# Dressing the Edge of a Sheet: A Binder for a DUF1428 Domain-Containing Protein

## The covered surface

The binder covers a mostly greasy surface on the DUF1428 domain-containing protein from *Tianweitania sediminis*. Two target strands offer their backbones for pairing, a cluster of phenylalanines lies between them, and a small acidic patch sits to one side. Structures here are modelled, and every verdict on binding rests on computed interface scores, not on experiment.

Target sequence: MIFGGFETVVAPQQASEPAGYVDGFVLPIETGELDRFRTLVQESAALWTELGALSMGEAVADDAPVGELTSFPRSVQLKEGETVGFAFLTYRSRAHRDEVAARMTADKRSEMMQNLPVDRKRMFFGGFRPIVQA

Starting design: SKILQAIFLKPGPGGGIPAMVIAPLPRKAYKKSKENKLLTEDLFDLLDLVDDDDVEKYDKIRKKIVKKIKKYLKKNPDDIVWKAILKELQ

The starting binder is a 90-residue miniprotein. Its strand 1 pairs with the target backbone at Ile2, Gly4 and Phe6, and its strand 2 pairs at Arg129, Ile131 and Val132. Binder Phe8 sits among target Phe72, Phe86, Phe124 and Phe128. On helix 1, binder Arg27 and Lys34 form salt bridges with target Asp62 and Asp63, and on helix 3, binder Glu88 does so with target Arg129.

## Two strands against the phenylalanines

The first mutant combines I22A on strand 2 with K28E on helix 1. It is predicted to bind more weakly, so the start remains the working design. Ile22 packs on target Phe88 and pairs with the backbone of Val132, while Lys28 has no steady target contact. The mutant's modelled placement is too uncertain to read new contacts. Alanine's smaller side chain probably covers Phe88 less well.

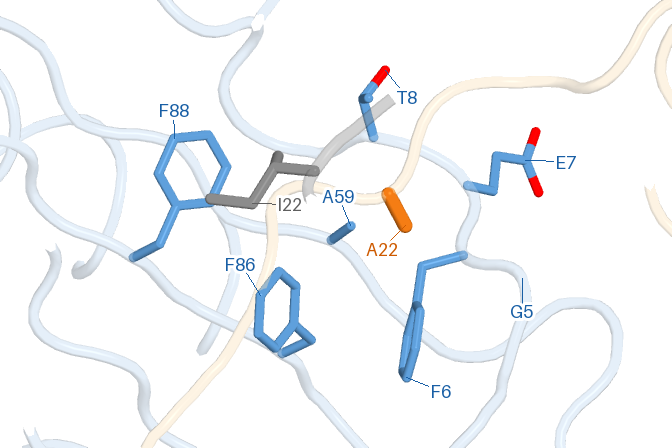
Close-up of I22A laid onto the earlier design's pose, with the old side chain gray, the new one orange and target residues including Phe86 and Phe88 blue. Here and below, any dashes link polar atoms that lie close in one sampled model; the description keeps to bonds found in a majority of the models.

Next come F8L on strand 1 and L43Y on helix 1. The pair is expected to hurt, and neither swap is kept. Phe8 touches Ile2, Val26 and four target phenylalanines; Leu43 packs on target Met1. Again the modelled complex is too unsettled to show what replaces these contacts. Leucine lacks an aromatic ring, which may suit this pocket less.

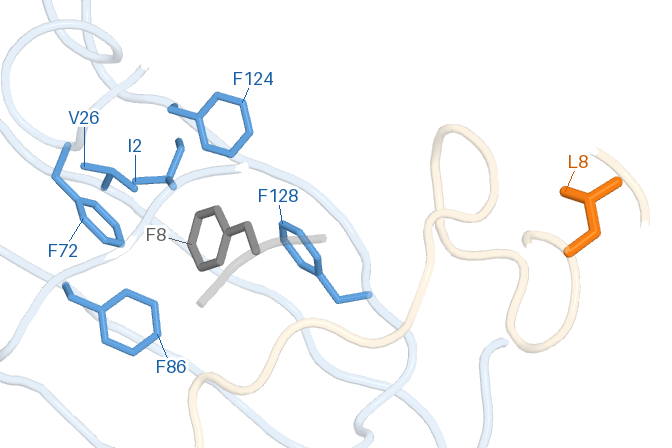
Close-up of F8L laid onto the earlier design's pose, beside target Ile2, Val26, Phe72, Phe86, Phe124 and Phe128.

## Helix 1 beside Met1 and Asp63

Two swaps on helix 1 follow, K37Y and D48E. This mutant is predicted to bind much more tightly and becomes the working design. Neither original residue has a steady target contact. Tyr37 now packs on target Met1 and Phe3, and the Glu48 side chain hydrogen-bonds to the backbone of Met1. Binder Leu43 and Leu47 give up their contacts with Met1. A likely reason for the gain is that tyrosine's aromatic ring suits this greasy spot better than lysine's charge, though the two swaps are not separated.

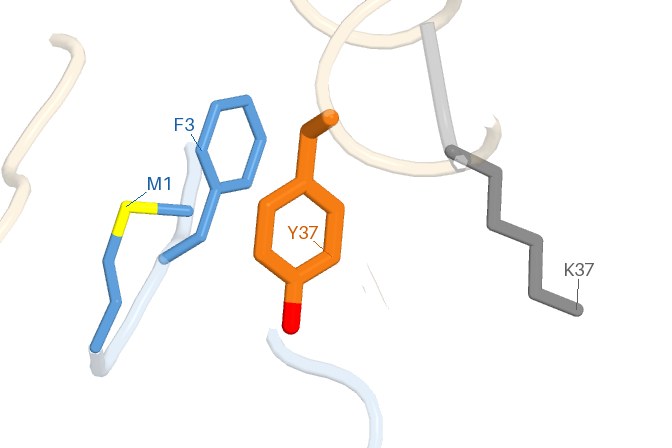
Close-up of K37Y beside target Met1 and Phe3.

The next mutant joins A19V on strand 2 to K34Q on helix 1. It is expected to be a stronger binder, and both swaps are carried forward. Ala19 packs on target Ile131 alone; Val19 reaches Arg129 as well. Gln34 still packs on target Phe3 but exchanges the salt bridge with Asp63 for a hydrogen bond. Valine's larger greasy surface may help, but the pair cannot tell us how much each swap matters.

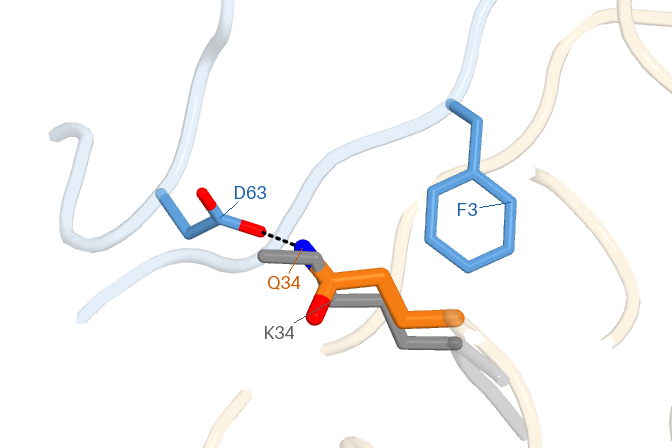
Close-up of K34Q beside target Phe3 and Asp63.

## Strand positions near Met1 and Phe88

L9M on strand 1 and I22V on strand 2 are both conservative swaps. Together they are predicted to destabilize the complex, and the working design stands. Met9 still packs on target Met1, and Val22 still packs on Phe86 and Phe88. Binder Leu4 even gains contact with Thr8, and Glu48 with Thr70. The contacts do not explain the loss.

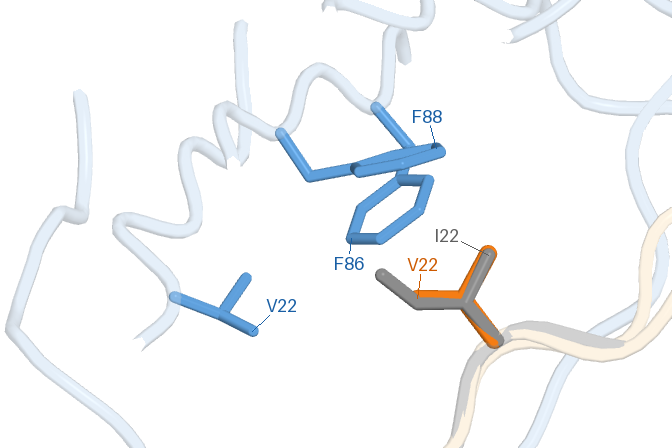
Close-up of I22V beside target Val22, Phe86 and Phe88.

I7F on strand 1 is paired with W82L on helix 3. This mutant is predicted to bind much more weakly, and it is set aside. Phe7 keeps the contacts of Ile7 with target Met1 and Phe3, but Leu82 loses the tryptophan's contact with Met1. Nearby, binder Leu9 also leaves Met1, Ile3 leaves Phe6 and Tyr30 no longer packs on Asp63. The smaller leucine may simply not reach Met1, though I7F could also play a part.

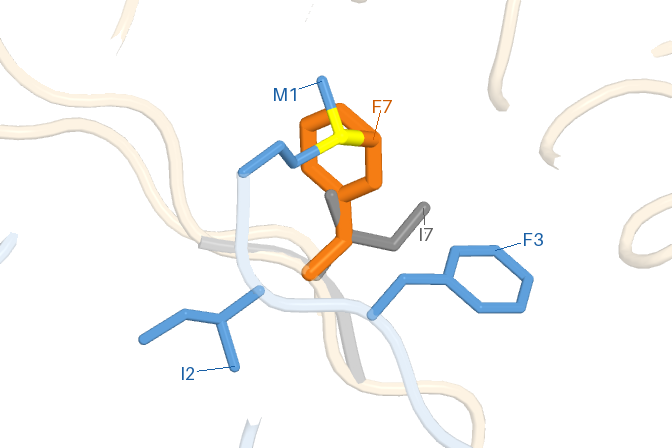
Close-up of I7F beside target Met1, Ile2 and Phe3.

## From Asp63 across both strands

Helix 1 now receives Q34K and Y37M. The combination is expected to hurt badly, so Gln34 and Tyr37 stay. In the working design, Gln34 packs on target Phe3 and hydrogen-bonds to Asp63, while Tyr37 packs on Met1 and Phe3. The mutant's predicted placement is too vague for its contacts to be trusted. Methionine has no aromatic ring, a possible drawback beside Phe3, but the swaps arrive together.

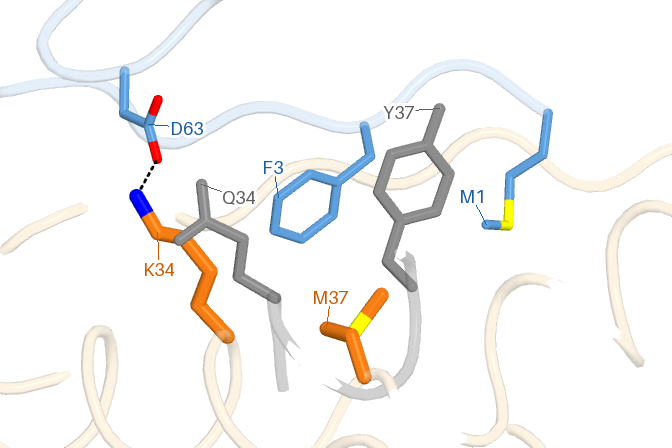
Close-up of Q34K and Y37M beside target Met1, Phe3 and Asp63.

A6V on strand 1 is combined with V21K on strand 2. The result is predicted to bind far more weakly and is not adopted. Val6 keeps every contact of Ala6: backbone pairing with target Gly4 and packing on Phe6, Phe72 and Phe86. Lys21 holds on to Ile131 but loses Val132. Elsewhere, binder Ile17 loses Tyr21 and Ile85 loses Met1. A charged lysine is probably a poor match for this greasy stretch.

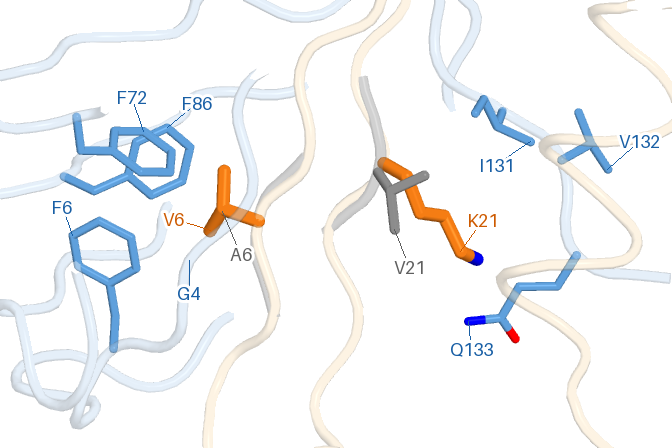
Close-up of A6V and V21K, with target Phe6, Phe72, Phe86, Ile131 and Val132 among the residues drawn.

The next swaps are L4F on strand 1 and Y30A on helix 1. A large loss in binding is predicted, and the working design is unchanged. Phe4 keeps its backbone pairing with target Phe6, but its side chain packs on Thr8 and Pro12 instead of Phe6. Tyr30 packs on Phe3, Gly4, Gly5 and Asp63, and its side chain hydrogen-bonds to Asp63 and to the backbone of Gly5; Ala30 has no steady contact at all. Alanine is too small and nonpolar to replace those interactions, which may account for much of the loss.

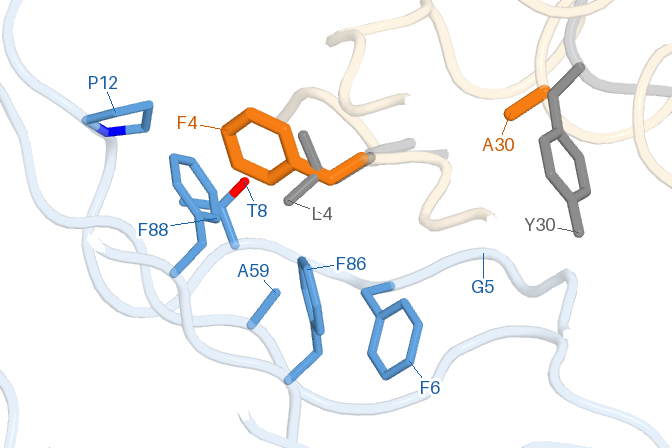
Close-up of L4F and Y30A, with target Gly5, Phe6, Thr8 and Pro12 among the residues drawn.

## The Phe8 pocket and its surroundings

Two strand 1 swaps, L4M and F8I, come together. This mutant is expected to bind about as well as the working design, which is retained. Met4 keeps the contacts of Leu4 with target Phe6 and adds Phe88. Ile8 keeps its backbone pairing with Ile2 and its packing on Phe72 and Phe128, but loses side-chain contact with Ile2, Val26, Phe86 and Phe124. The gain at position 4 may offset part of that loss; the pair cannot settle it.

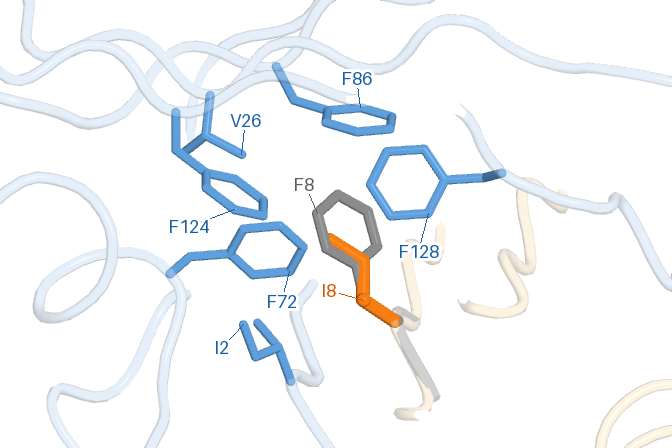
Close-up of F8I beside target Ile2, Val26, Phe72, Phe86, Phe124 and Phe128.

V19L on strand 2 is tried with A84L on helix 3. The mutant is expected to be a much weaker binder, and neither swap is kept. Leu19 packs on Arg129 and Ile131 just as Val19 does, and Leu84 adds Val132 to the alanine's contact with Ile131. Yet binder Ile17 loses Tyr21, Val21 loses Ile131, and Tyr30 loses its hydrogen bond to Asp63. The added bulk may disturb these neighbors.

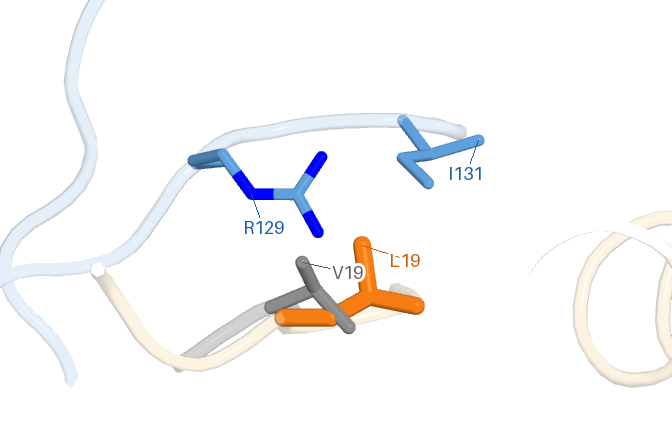
Close-up of V19L beside target Arg129 and Ile131.

F8P on strand 1 accompanies R27M on helix 1. They are predicted to destabilize the complex severely, so Phe8 and Arg27 remain. Phe8 combines backbone pairing with broad packing in the phenylalanine pocket, and Arg27 forms a salt bridge with target Asp62. No dependable arrangement emerges for the mutant. Proline is generally a poor fit in a paired strand, and methionine has no charge to offer Asp62, so either swap could contribute.

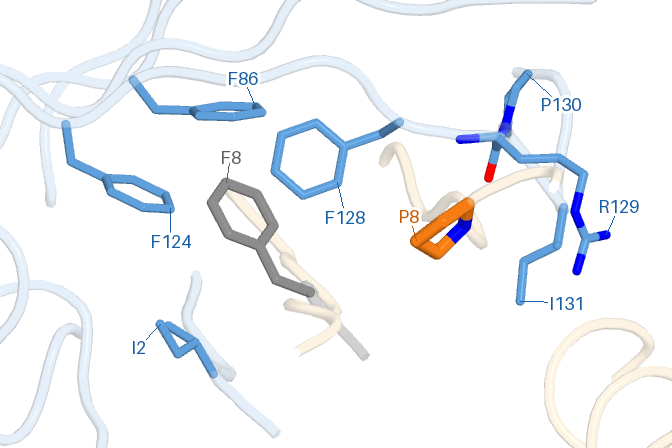
Close-up of F8P laid onto the earlier design's pose, with target Ile2, Phe86, Phe124 and Phe128 among the residues drawn.

## Asp63, Arg129 and the strand between

Helix 1 takes Q34K again, now with L39A. This mutant is predicted to bind much more tightly, and both swaps enter the working design. Lys34 keeps the glutamine's packing on target Phe3, packs on Asp63 and restores a salt bridge there. Position 39 has no steady target contact before or after. Opposite charges at Lys34 and Asp63 offer one plausible reason, while any contribution from L39A is not visible in the contacts.

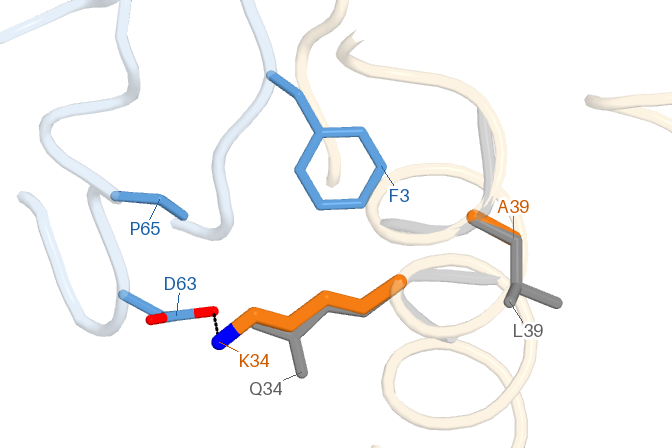
Close-up of Q34K and L39A, with target Phe3, Asp63 and Pro65 drawn.

F8W on strand 1 is joined by V19T on strand 2. The pair is predicted to bind more weakly and goes no further. Trp8 retains the backbone pairing with Ile2 and the packing on Val26 and the four phenylalanines; it gains Gly24 but no longer packs on Ile2. Thr19 keeps both contacts of Val19, with Arg129 and Ile131. Binder Asp42 now lies close to target Glu68, and repulsion between these like charges may contribute.

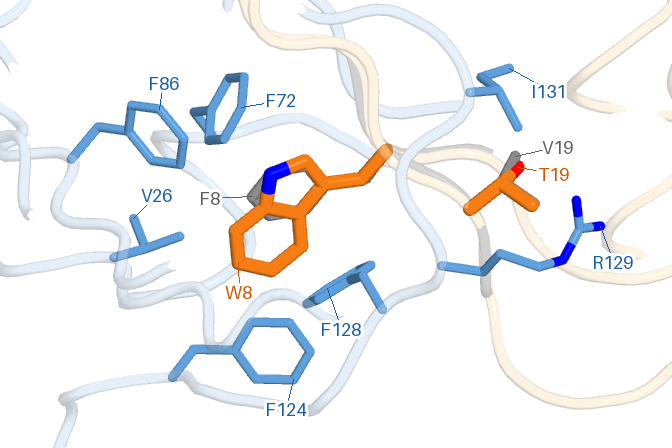
Close-up of F8W and V19T, with target Val26, Phe72, Phe86, Arg129 and Ile131 among the residues drawn.

The following mutant carries A6Y on strand 1 and I17R in the loop before strand 2. It is expected to be a far weaker binder, leaving the working design as it was. Tyr6 keeps all the contacts of Ala6 and adds target Phe88. Arg17 still packs on Tyr21 and Phe128 but loses Arg129. Placing one arginine near another is probably unfavorable, although the bulky tyrosine may matter too.

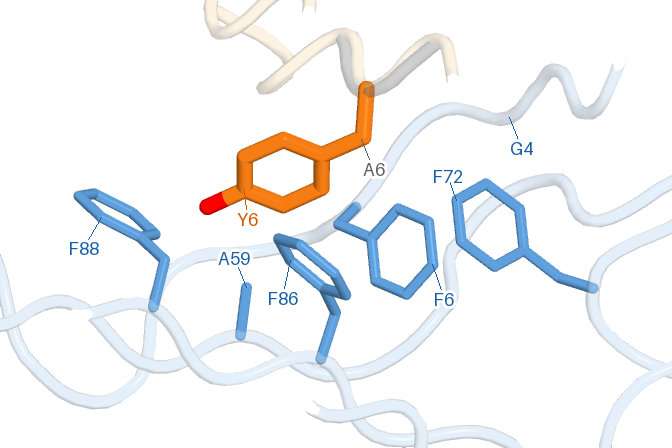
Close-up of A6Y, with target Gly4, Phe6, Phe72, Phe86 and Phe88 among the residues drawn.

## The rims and the center

I22L on strand 2 appears with Y30R on helix 1. A much weaker complex is predicted, and neither swap is accepted. Leu22 still packs on target Phe86 and Phe88. Arg30 gains a salt bridge with Asp62 and keeps Gly5, but gives up Phe3, Gly4, Asp63 and both of the tyrosine's hydrogen bonds. Binder Ile3 also loses Gly5, Phe6 and Asp62. The new charge pair probably does not repay the loss of tyrosine's mixed aromatic and polar contacts.

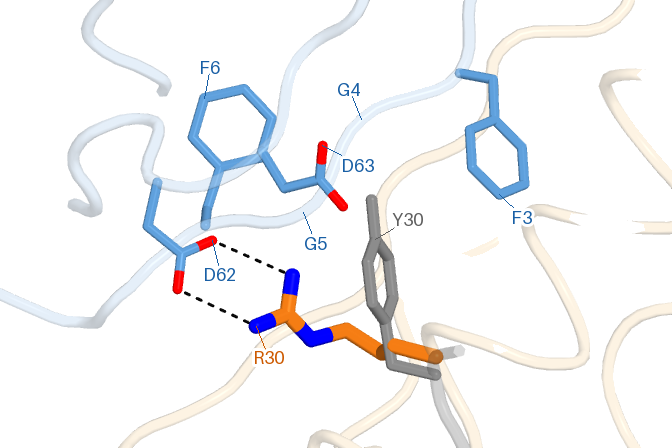
Close-up of Y30R, with target Phe3, Gly4, Gly5, Asp62 and Asp63 among the residues drawn.

D45E on helix 1 is combined with E88R on helix 3. The combination is predicted to bind far more weakly and is dropped. Glu45 keeps the aspartate's contact with target Leu69. Arg88, by contrast, has no steady contact, where Glu88 forms a salt bridge with Arg129 and packs on Ile131. Reversing the charge opposite Arg129 likely turns attraction into repulsion.

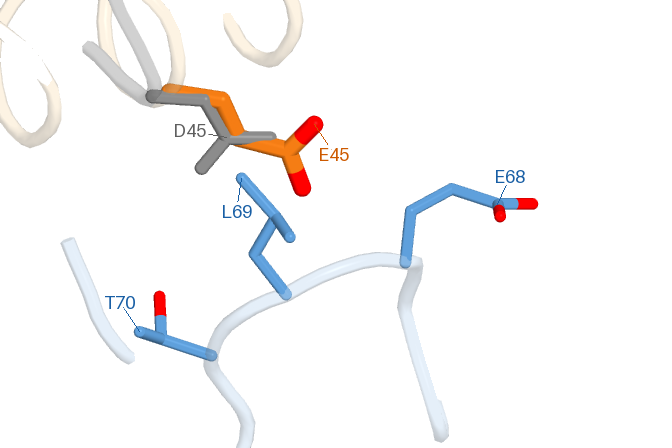
Close-up of D45E beside target Glu68, Leu69 and Thr70.

Strand 1 then takes two tryptophans, Q5W and F8W. They are expected to hurt binding greatly, and Gln5 and Phe8 are retained. Trp5 packs firmly on target Phe3 and Gly4, which Gln5 only grazes. Trp8 keeps all the contacts of Phe8 and adds Gly24. However, binder Tyr30 loses Phe3 and Gly4, and Trp82 loses Met1. The extra bulk may push these neighbors away.

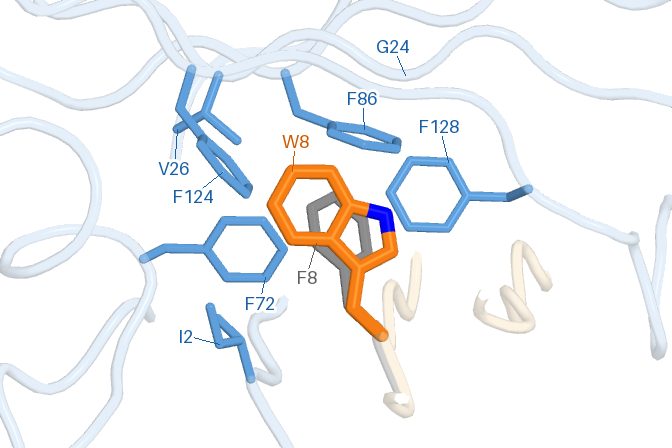
Close-up of F8W, with target Ile2, Gly24, Val26, Phe72, Phe86, Phe124 and Phe128 drawn.

F8Y on strand 1 and V19A on strand 2 form another pair. The mutant is predicted to bind more weakly, and the working design holds. Tyr8 keeps its backbone pairing and packing with Ile2, and its contact with Phe128, but loses Val26, Phe72, Phe86 and Phe124. Ala19 keeps Ile131 and loses Arg129. Tyrosine's polar hydroxyl may be poorly suited to this greasy pocket.

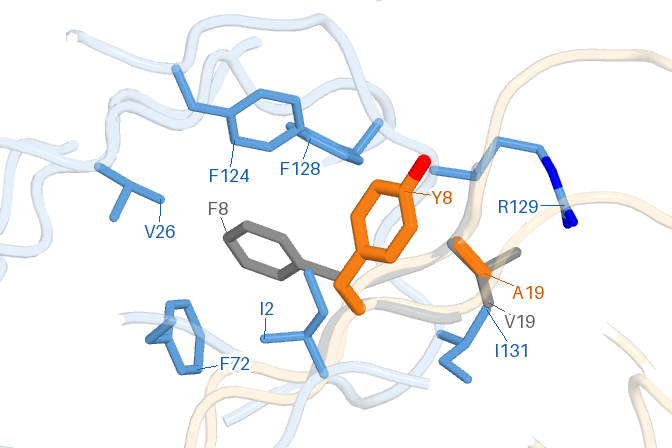
Close-up of F8Y and V19A, with target Val26, Phe72, Phe124, Arg129 and Ile131 among the residues drawn.

The best design overall is therefore the one that adopts Q34K and L39A. Relative to the start it carries A19V, K37Y, L39A and D48E, with Lys34 back in place, and it is predicted to bind much more tightly.

Final design: SKILQAIFLKPGPGGGIPVMVIAPLPRKAYKKSKENYLATEDLFDLLELVDDDDVEKYDKIRKKIVKKIKKYLKKNPDDIVWKAILKELQ

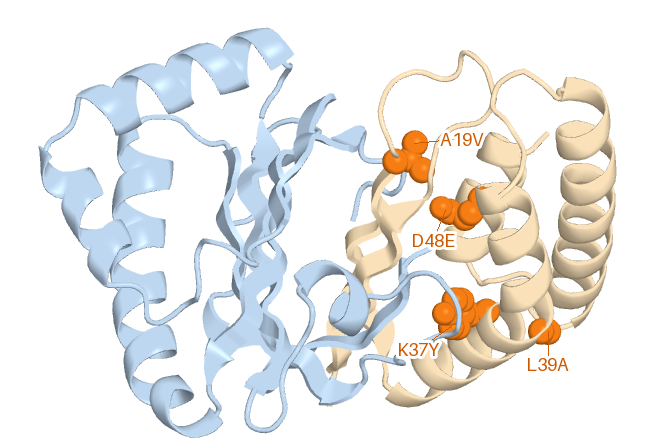
The whole final complex, with the target pale blue, the binder pale orange and the side chains that differ from the start shown as orange spheres.

## What this target wants from a binder

The predictions favor a greasy, well-fitted center. At position 8, phenylalanine fills the pocket; leucine, proline, tryptophan and tyrosine all appear in weaker mutants, while isoleucine alongside L4M comes out about even. Keeping the contacts is not enough, since tryptophan does so almost completely. At position 19, valine is the favored choice over alanine, leucine and threonine, though always in paired swaps. Isoleucine at position 22 also outlasts alanine, valine and leucine, for reasons the contacts only partly show.

Around Met1 and Phe3, the predictions favor aromatic Tyr37, with Glu48 reaching the backbone of Met1. Tyr30 appears to need both its ring and its hydrogen bonds, since alanine and arginine each lose much of that network. Trp82 is worth keeping, with the caution that its only swap comes with I7F.

Charge should complement the target: Arg27 faces Asp62, Lys34 faces Asp63 and Glu88 faces Arg129. Position 34 is less clear-cut, because glutamine and lysine each appear in improved designs. The predictions advise against positive charge near Arg129, against lysine on the greasy stretch at position 21, and against added bulk that costs neighboring residues their contacts. Because the swaps come in pairs, these remain leanings, not proofs.